# Reading a nanobody interface on ATP synthase subunit F

An exposed isoleucine sits on a helix of ATP synthase subunit F from Bacillota, a greasy side chain surrounded by glutamates and lysines. It lay at the heart of the site addressed by this 122-residue nanobody. All structures and binding effects here were computed rather than measured, and they may be mistaken.

Target sequence: MKSLIISRSMDILTWLRLAGVEGFFCRNSDELKRNFKNCKDDETLGIIILTESDFKEIEEDVIKVKLSKKLPLVVTIPDKGGLKDKDFILKYVKESVGVKIS

Starting nanobody: QLQLVESGGGLVQPGGSLRLSCEASGFTVSNRYNGWYRQAPGKQRELVAFIYIRGSTDYADSVKGRFTISRDNAKNTVYLQMNSLRPEDTAIYYCATYPPSGGIQIRLEEYWGKGTPVTVSS

A model of the two together, with the target as the first chain:
């Protein structure tokens, strides 16, 4: 079971990819919505990661998934931060994945 | 404290109408997601109608065109107008509320009313 970030933010994607988290870059809102709809039904995914800005852009689609209580789970992270903030976000995401496995 | 009180359920003939009310206290209905769920005997609870914070709505396929969710901010109440009722609509109907989604929370925290029974029978 794997985690995937989908975002319009290349900066967030770059930082999470360096930490070993796969991601898909979306150039616009239409790509964001299309990629999310494809990923929500992907049985190999346990977690989809979105920034707050990306969540707000596709809010209704995300809320539907959260209400379903089915995998994959959706985790919303802050849009940006410094190195300290990135380390905190990464630690939090890794702990969330680890808790789900145990 | 958050409270949701459903009312308006009862016995109605097929083709009839009912209006369910969910009076909220401890929060403002326009600041949260709100929904109506139903549970028939021996079945899982299912989402019937949902109203988003921004006012858009969504419905289960089985009730589209017959049911309407709405809210009245002055009365802090969420409604479910049920028209063209069928025997398969027989269930206990529950009002639910969810906080705005944000941060790293994986799932929405939910709060439920006690339910109001609806029976559609000839």
């Amino acid at each position: 079971m794997k985690s995937l970030i989908i975002s319009r933010s290349m900066d967030i994607l770059t930082w999470l990819r360096l930490a070993g988290v796969e991601g898909f870059f979306c150039r616009n809102s239409d790509e964001l919505k299309r990629n999310f709809k494809n990923c929500k039904d992907d049985e190999t995914l346990g977690i989809i990661i979105l920034t707050e800005s990306d969540f707000k852009e596709i809010e209704e689609d995300v809320i539907k998934v959260k209400l379903s209580k089915k995998l994959p789970l959706v985790v919303t992270i802050p849009d940006k931060g410094g190195l300290k903030d990135k380390d905190f976000i990464l630690k939090y995401v890794k702990e969330s994945v680890g808790v789900k496995i145990s | 404290q958050l409270q949701l009180v459903e009312s308006g359920g009862g016995l109605v003939q097929p083709g009839g109408s009912l209006r369910l009310s969910c009076e909220a206290s401890g929060f403002t209905v326009s600041n949260r997601y709100n929904g109506w769920y139903r549970q028939a005997p021996g079945k899982q609870r299912e989402l019937v109608a949902f109203i988003y914070i921004r006012g858009s709505t969504d419905y289960a396929d089985s009730v589209k065109g017959r049911f309407t969710i709405s809210r009245d901010n002055a009365k802090n109440t969420v409604y479910l107008q049920m028209n063209s009722l069928r025997p398969e609509d027989t269930a206990i109907y529950y009002c639910a509320t969810y906080p705005p989604s944000g941060g790293i929370q994986i799932r929405l925290e939910e709060y439920w009313g006690k339910g109001t029974p609806v029976t559609v029978s000839s």

Residues are numbered sequentially along each chain, not by an antibody scheme. In the starting model, the nanobody's Tyr33 (CDR1), Phe50 and Tyr52 (CDR2), and Leu108 (CDR3) gathered around that isoleucine, the target's Ile63. CDR3 also reached the target strand running from Leu73 to Ile77. Each variant was made from the best design so far, called the template, and compared with it.

## 1. Phe50→Trp/Ile104→Val

Phe50→Trp/Ile104→Val was predicted to weaken binding. Phe50 had rested on the target's Ile63 and Leu67, while Ile104 touched its Val75 and Tyr92 and shared a backbone hydrogen bond with its Thr76. The variant could not be placed reliably. A larger ring may have crowded the helix, or valine may have fallen short of its partners.

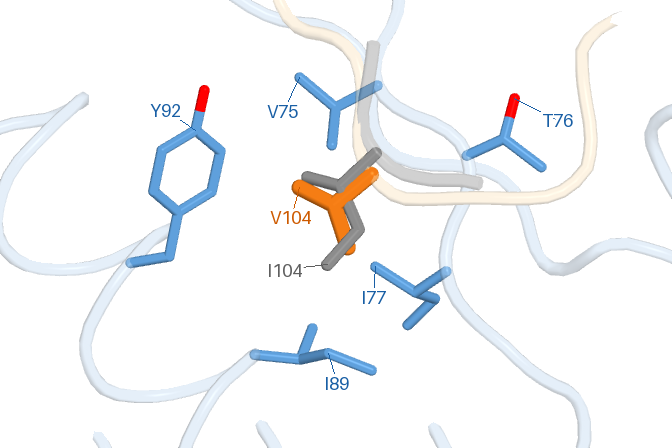
Ile104→Val, with the old side chain in gray, the new one in orange, and target residues including Val75, Thr76 and Tyr92 in blue. The close-ups each come from a single predicted structure, whose polar contacts are dashed; only those that persist from model to model count as bonds in the text.

## 2. Asp58→Trp

Asp58→Trp was predicted to leave binding about the same, so the template stayed. A salt bridge to the target's Lys64 became a packing contact with that lysine, and the nanobody's Ile104 lost touch with the target's Val75. Lysine has a long hydrocarbon stem, and a ring lying against it may have offset the lost charge pair.

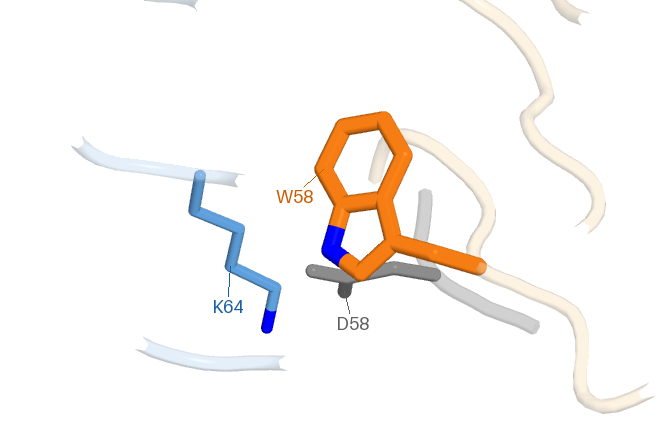
Asp58→Trp beside the target's Lys64.

## 3. Phe50→Tyr/Tyr52→Arg

Together, Phe50→Tyr/Tyr52→Arg were expected to hurt binding. The original rings had covered the target's Glu60, Ile63 and Leu67, and no dependable pose emerged for their replacements. Arginine could in principle pair with the glutamate, but both mutations brought more polarity to a largely greasy patch, a possible reason for the decline.

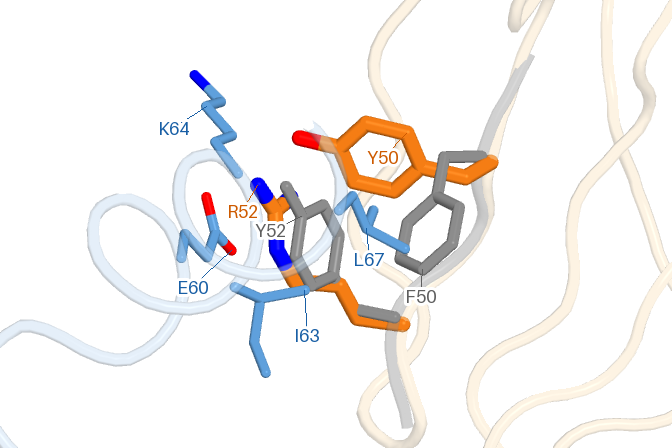
Phe50→Tyr/Tyr52→Arg laid onto the template's pose, near the target's Glu60, Ile63, Lys64 and Leu67.

## 4. Tyr33→Lys/Ile106→Trp

The Tyr33→Lys/Ile106→Trp variant was predicted to impair binding. Tyr33 had hydrogen-bonded to the target's Glu59 while leaning on that residue and Ile63, and Ile106 had lain against the target's Leu73 and Val75. The new geometry was uncertain, leaving both the lost ring and the added bulk beside the strand as suspects.

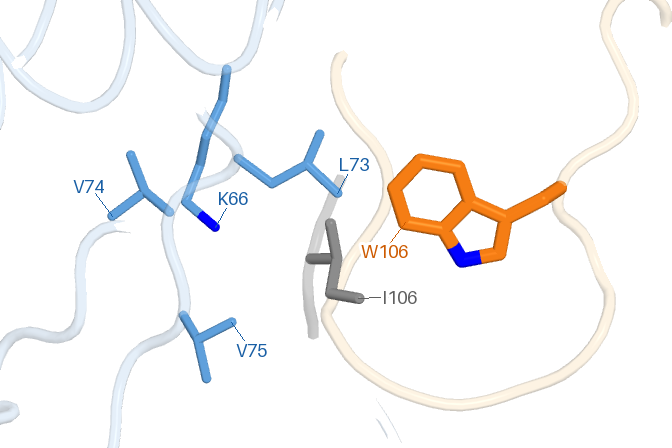
Ile106→Trp overlaid on the template's pose, with the target's Lys66, Leu73, Val74 and Val75.

## 5. Ser56→His/Leu108→Val

With Ser56→His/Leu108→Val, binding was predicted to weaken. Ser56 had made a hydrogen bond to the target's Glu60, and Leu108 had spanned its Ile63, Lys66 and Leu67. Histidine might not fit where serine did, and valine has less reach than leucine, but the model was too uncertain to confirm either idea.

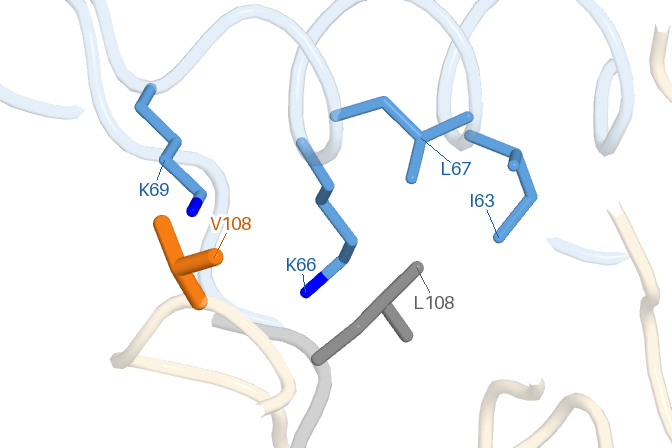
Leu108→Val laid onto the template's pose, among the target's Ile63, Lys66, Leu67 and Lys69.

## 6. Asp58→Gln

Asp58→Gln was expected to make little difference to binding and was not kept. Glutamine lay against the target's Lys64 without a salt bridge, and the nanobody's Ile104 again left the target's Val75. Since two very different neutral residues were tolerated, this charge pair probably contributed little.

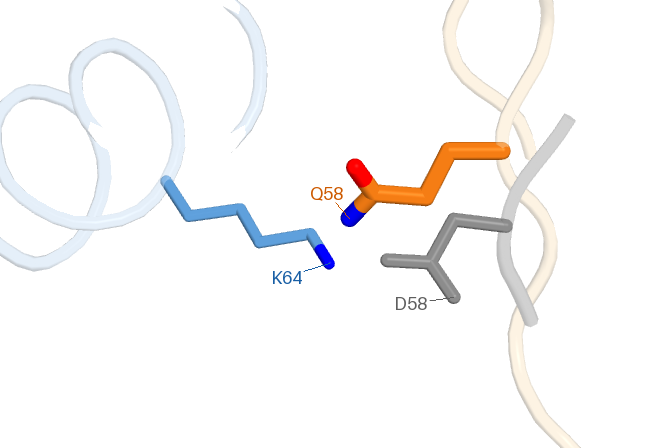
Asp58→Gln next to the target's Lys64.

## 7. Tyr52→Asn

On its own, Tyr52→Asn was predicted to impair binding. Tyrosine had covered the target's Glu60 and Ile63, whereas the asparagine variant had no trustworthy placement. This single mutation suggested that a small polar side chain could not replace a broad ring against the helix.

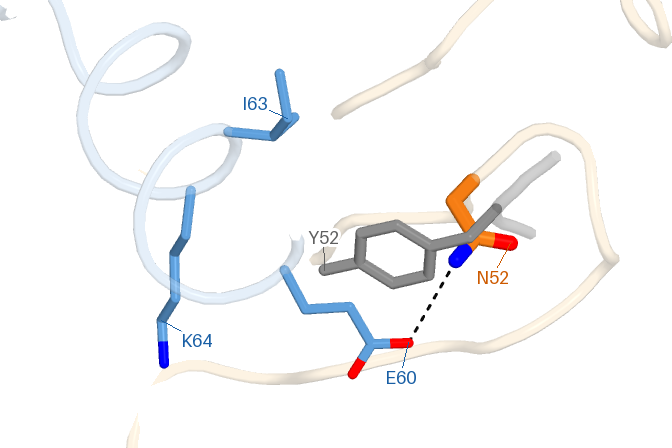
Tyr52→Asn facing the target's Glu60, Ile63 and Lys64.

## 8. Ile104→Leu/Ile106→Ala

Ile104→Leu/Ile106→Ala was predicted to improve binding and became the template. Leu104 still touched the target's Tyr92, and Ala106 its Leu73. Both positions lost the target's Val75, however, and the backbone bond from position 104 to its Thr76 disappeared. These losses did not explain the gain. Isoleucine branches close to the backbone, so replacing it may have let the loop settle more comfortably, though neither mutation was tested alone.

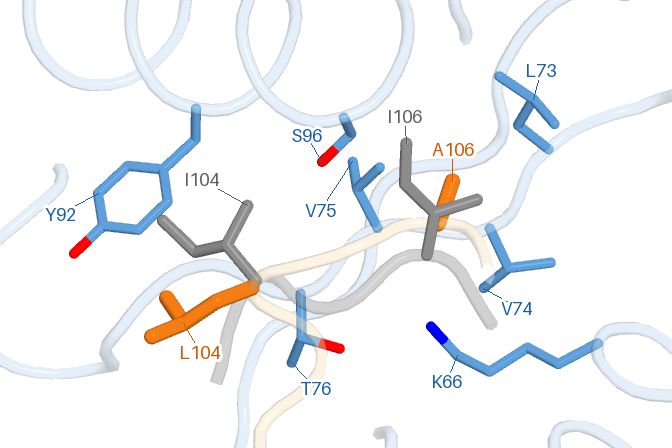
Ile104→Leu/Ile106→Ala with target residues including Leu73, Val75, Thr76 and Tyr92.

## 9. Gly103→Pro

Gly103→Pro was predicted to strengthen binding, and it was carried forward. In the template, Gly103 had held a backbone hydrogen bond to the target's Thr76. Proline only grazed the target's Glu52, Thr76 and Pro78, but its neighbors gained: Leu104 took over the backbone bond, and Ser101 packed against and hydrogen-bonded to the target's Lys66. Proline restricts the backbone, so the benefit probably came from shaping the loop.

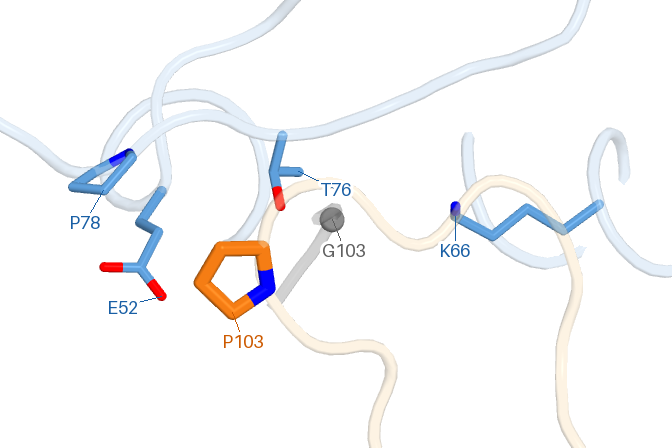
Gly103→Pro near the target's Glu52, Lys66, Thr76 and Pro78.

## 10. Tyr33→Asn/Phe50→Val

Tyr33→Asn/Phe50→Val was expected to hurt binding badly. The template's rings had covered the target's Glu59, Ile63 and Leu67, with tyrosine also hydrogen-bonding to the glutamate. The variant yielded no reliable pose. Its shorter side chains probably left the helix poorly covered, although their separate effects remained unknown.

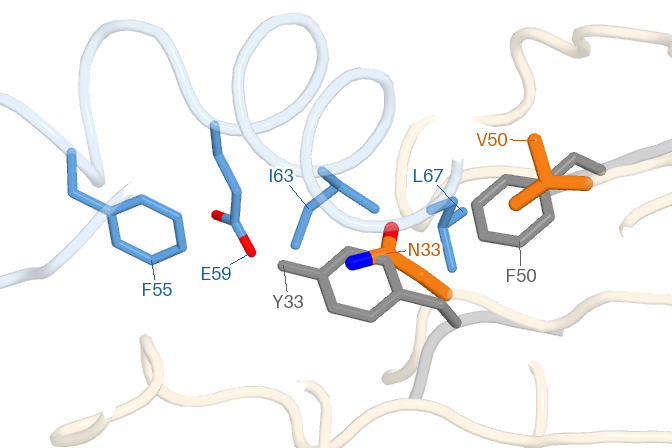
Tyr33→Asn/Phe50→Val opposite the target's Phe55, Glu59, Ile63 and Leu67.

## 11. Glu110→Gln

Glu110→Gln was predicted to weaken binding sharply. The salt bridge to the target's Lys69 dwindled to a glancing contact. Glutamine is nearly the same size as glutamate, which pointed to the charge itself. Salt bridges that look alike can differ in value, as the tolerant nanobody position 58 showed by comparison.

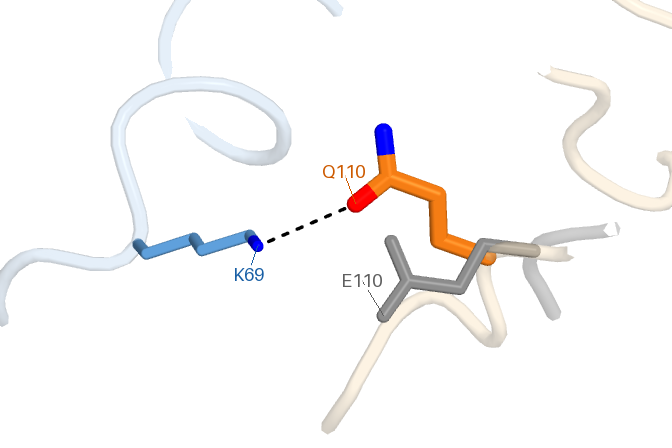
Glu110→Gln beside the target's Lys69.

## 12. Tyr52→Phe/Leu104→Ile

The pair Tyr52→Phe/Leu104→Ile was predicted to impair binding greatly. Phe52 kept the target's Glu60 and Ile63 and added its Lys64. Ile104 still met the target's Tyr92, but both it and the nanobody's Gly102 lost their backbone hydrogen bonds to the target's Thr76. The visible damage lay in CDR3, making isoleucine the likelier cause.

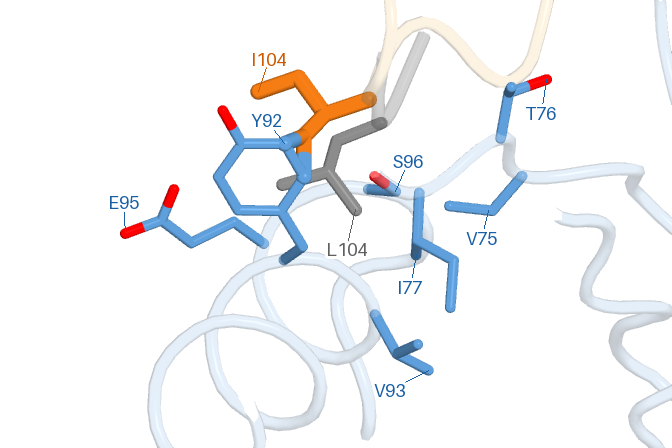
Leu104→Ile among target residues including Val75, Thr76, Ile77 and Tyr92.

## 13. Gly102→Asn

After Gly102→Asn, binding was predicted to weaken substantially. Glycine's backbone had hydrogen-bonded to the target's Thr76, while asparagine made no lasting contact with the target. Glycine allows tight turns and close approaches, and this bend in the loop may have depended on that freedom.

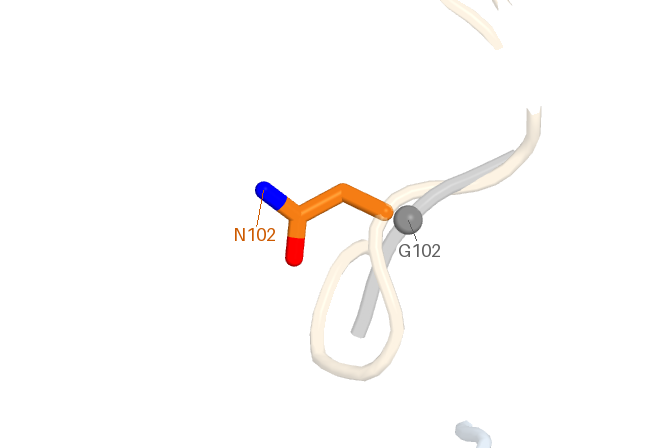
Gly102→Asn, with no target residue near enough to be drawn.

## 14. Phe50→Gln

Phe50→Gln was expected to hurt binding severely. Glutamine retained the target's Leu67 but lost its Ile63. Elsewhere, the nanobody's Leu104 gained contacts with the target's Phe88 and Ile89, which did not compensate. Hydrophobic cover over the central isoleucine therefore seemed to be an important job of Phe50.

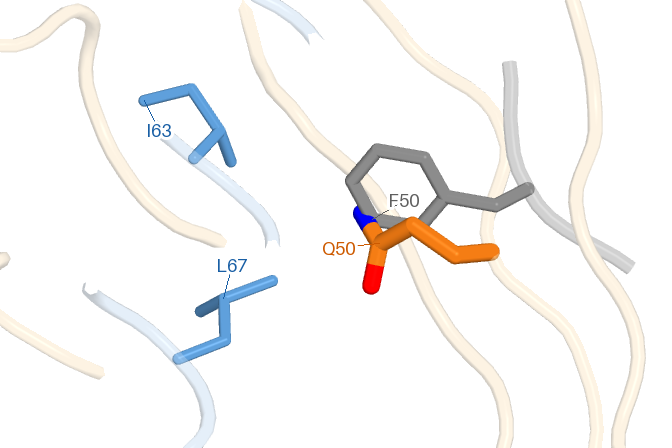
Phe50→Gln with the target's Ile63 and Leu67.

## 15. Asp58→Ile/Leu104→Ile

Combining Asp58→Ile/Leu104→Ile was predicted to impair binding heavily. In the template, Asp58 had paired with the target's Lys64, and Leu104 had engaged its Thr76 and Tyr92. The variant's contacts could not be assigned with confidence. Position 58 had tolerated other replacements, so suspicion again fell on Ile104, without proof.

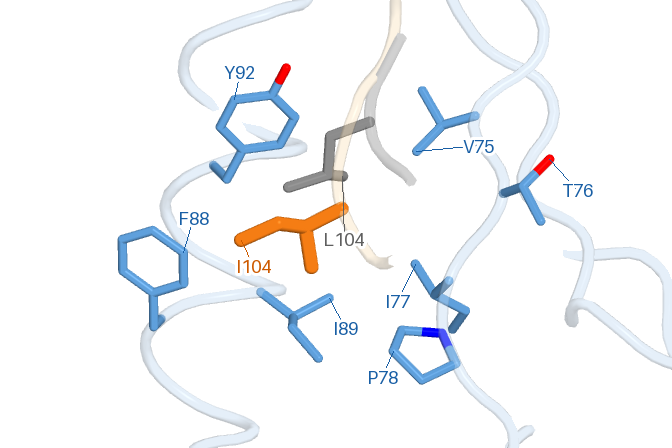
Leu104→Ile near target residues including Thr76, Phe88, Ile89 and Tyr92.

## 16. Phe50→Ile/Leu108→Phe

Phe50→Ile/Leu108→Phe was predicted to weaken binding by a wide margin. Both original residues had pressed on the target's Ile63 and Leu67, and the variant had no convincing pose. Because both replacements were still hydrophobic, shape apparently mattered at one or both positions.

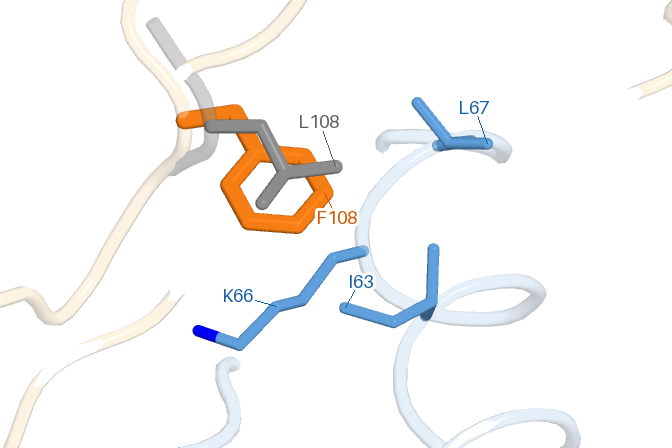
Leu108→Phe beside the target's Ile63, Lys66 and Leu67.

## 17. Tyr52→Phe/Ser101→Pro

Tyr52→Phe/Ser101→Pro was expected to help binding and became the template. Phe52 again added the target's Lys64 to its contacts. Pro101 gave up serine's hydrogen bond to the target's Lys66 but nestled against its Phe55, Ile63 and Lys66, while the nanobody's Leu104 gained the target's Ile89. Proline may have both stiffened the loop and extended the hydrophobic cover. The credit could not be divided, but Phe52's presence here supported the idea that Ile104 had been the trouble in variant 12.

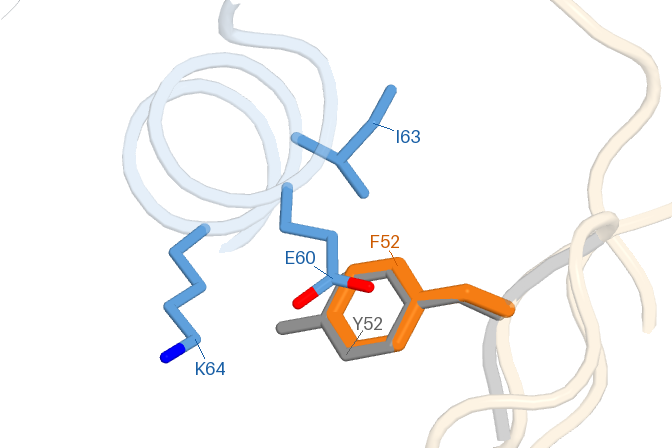
Tyr52→Phe against the target's Glu60, Ile63 and Lys64.

## 18. Leu104→Ile/Gln105→Phe

Leu104→Ile/Gln105→Phe was predicted to impair binding. Ile104 touched the target's Pro78 and Tyr92, but lacked leucine's contacts with its Phe88 and Ile89 and hydrogen bonds to its Thr76 and Tyr92. Phe105 traded a backbone bond to the target's Lys66 for one to its Thr76, and settled on its Phe55, Ile63 and Lys66. The nanobody's Pro101 lost those last two partners, and its Arg54 lost a hydrogen bond to the target's Lys56 backbone. The new ring seemed to compete for a surface that was already covered.

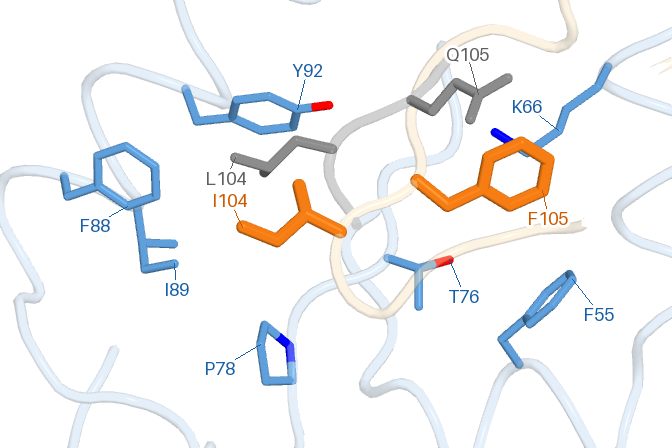
Leu104→Ile/Gln105→Phe with target residues including Phe55, Lys66, Thr76, Pro78 and Tyr92.

## 19. Leu108→Tyr

Leu108→Tyr was predicted to weaken binding greatly. Tyrosine touched the same target residues as leucine: Ile63, Lys66 and Leu67. However, hydrogen bonds vanished between the nanobody's Ala106 and the target's Lys66, and between the nanobody's Arg54 and the target's Lys56. The larger ring may have nudged the two proteins out of alignment.

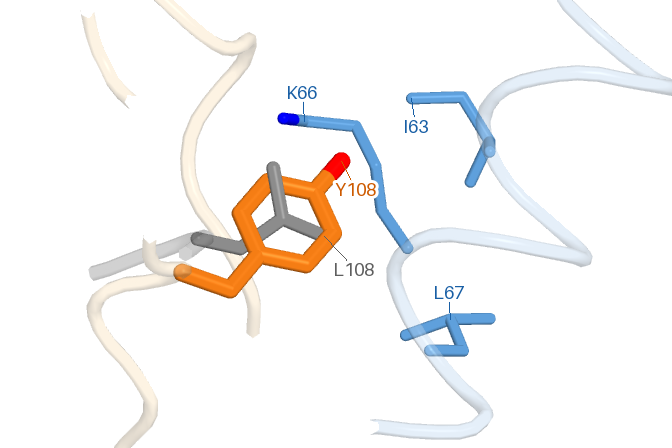
Leu108→Tyr at the target's Ile63, Lys66 and Leu67.

## What this target wants from a binder

Variant 17 was the best overall, with a confidently modelled interface and far better predicted binding than the start. It carried Tyr52→Phe/Ser101→Pro/Gly103→Pro/Ile104→Leu/Ile106→Ala.

Final nanobody: QLQLVESGGGLVQPGGSLRLSCEASGFTVSNRYNGWYRQAPGKQRELVAFIFIRGSTDYADSVKGRFTISRDNAKNTVYLQMNSLRPEDTAIYYCATYPPPGPLQARLEEYWGKGTPVTVSS

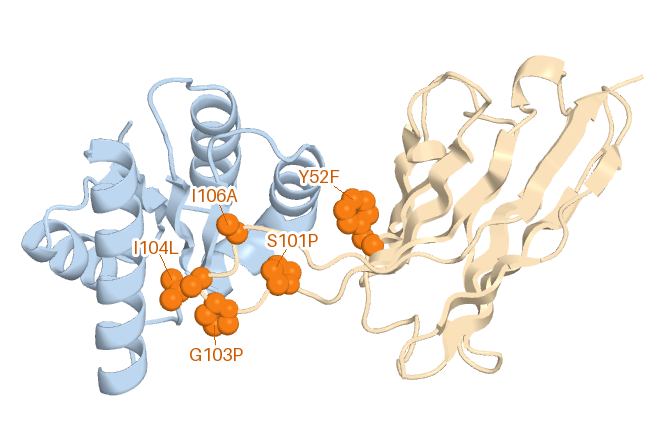
The whole final complex, with the target in pale blue, the nanobody in pale orange, and side chains that differ from the start as orange spheres.

The predictions favored closely fitted hydrophobic cover over the target's Ile63 and Leu67. On the nanobody, that meant aromatic rings at 33, 50 and 52, proline at 101 and leucine at 108, with the untested Tyr98 alongside. Along the target's strand, they favored a CDR3 with Gly102, Pro103, Leu104 and Ala106. This arrangement offered backbone hydrogen bonds to the target's Thr76 and set the leucine against its Phe88, Ile89 and Tyr92.

At the polar rim, the predictions favored a negative charge at nanobody position 110, opposite the target's Lys69, while position 58 accepted tryptophan or glutamine. The nanobody's Arg54 and Ser56 met the target's Glu59 and Glu60, although neither was tested alone.

The clearest nanobody changes to avoid were small polar replacements for the rings at 50 and 52, asparagine at 102, tyrosine at 108 and loss of the charge at 110. Every return to isoleucine at 104 was also disfavored, though always in the company of another mutation.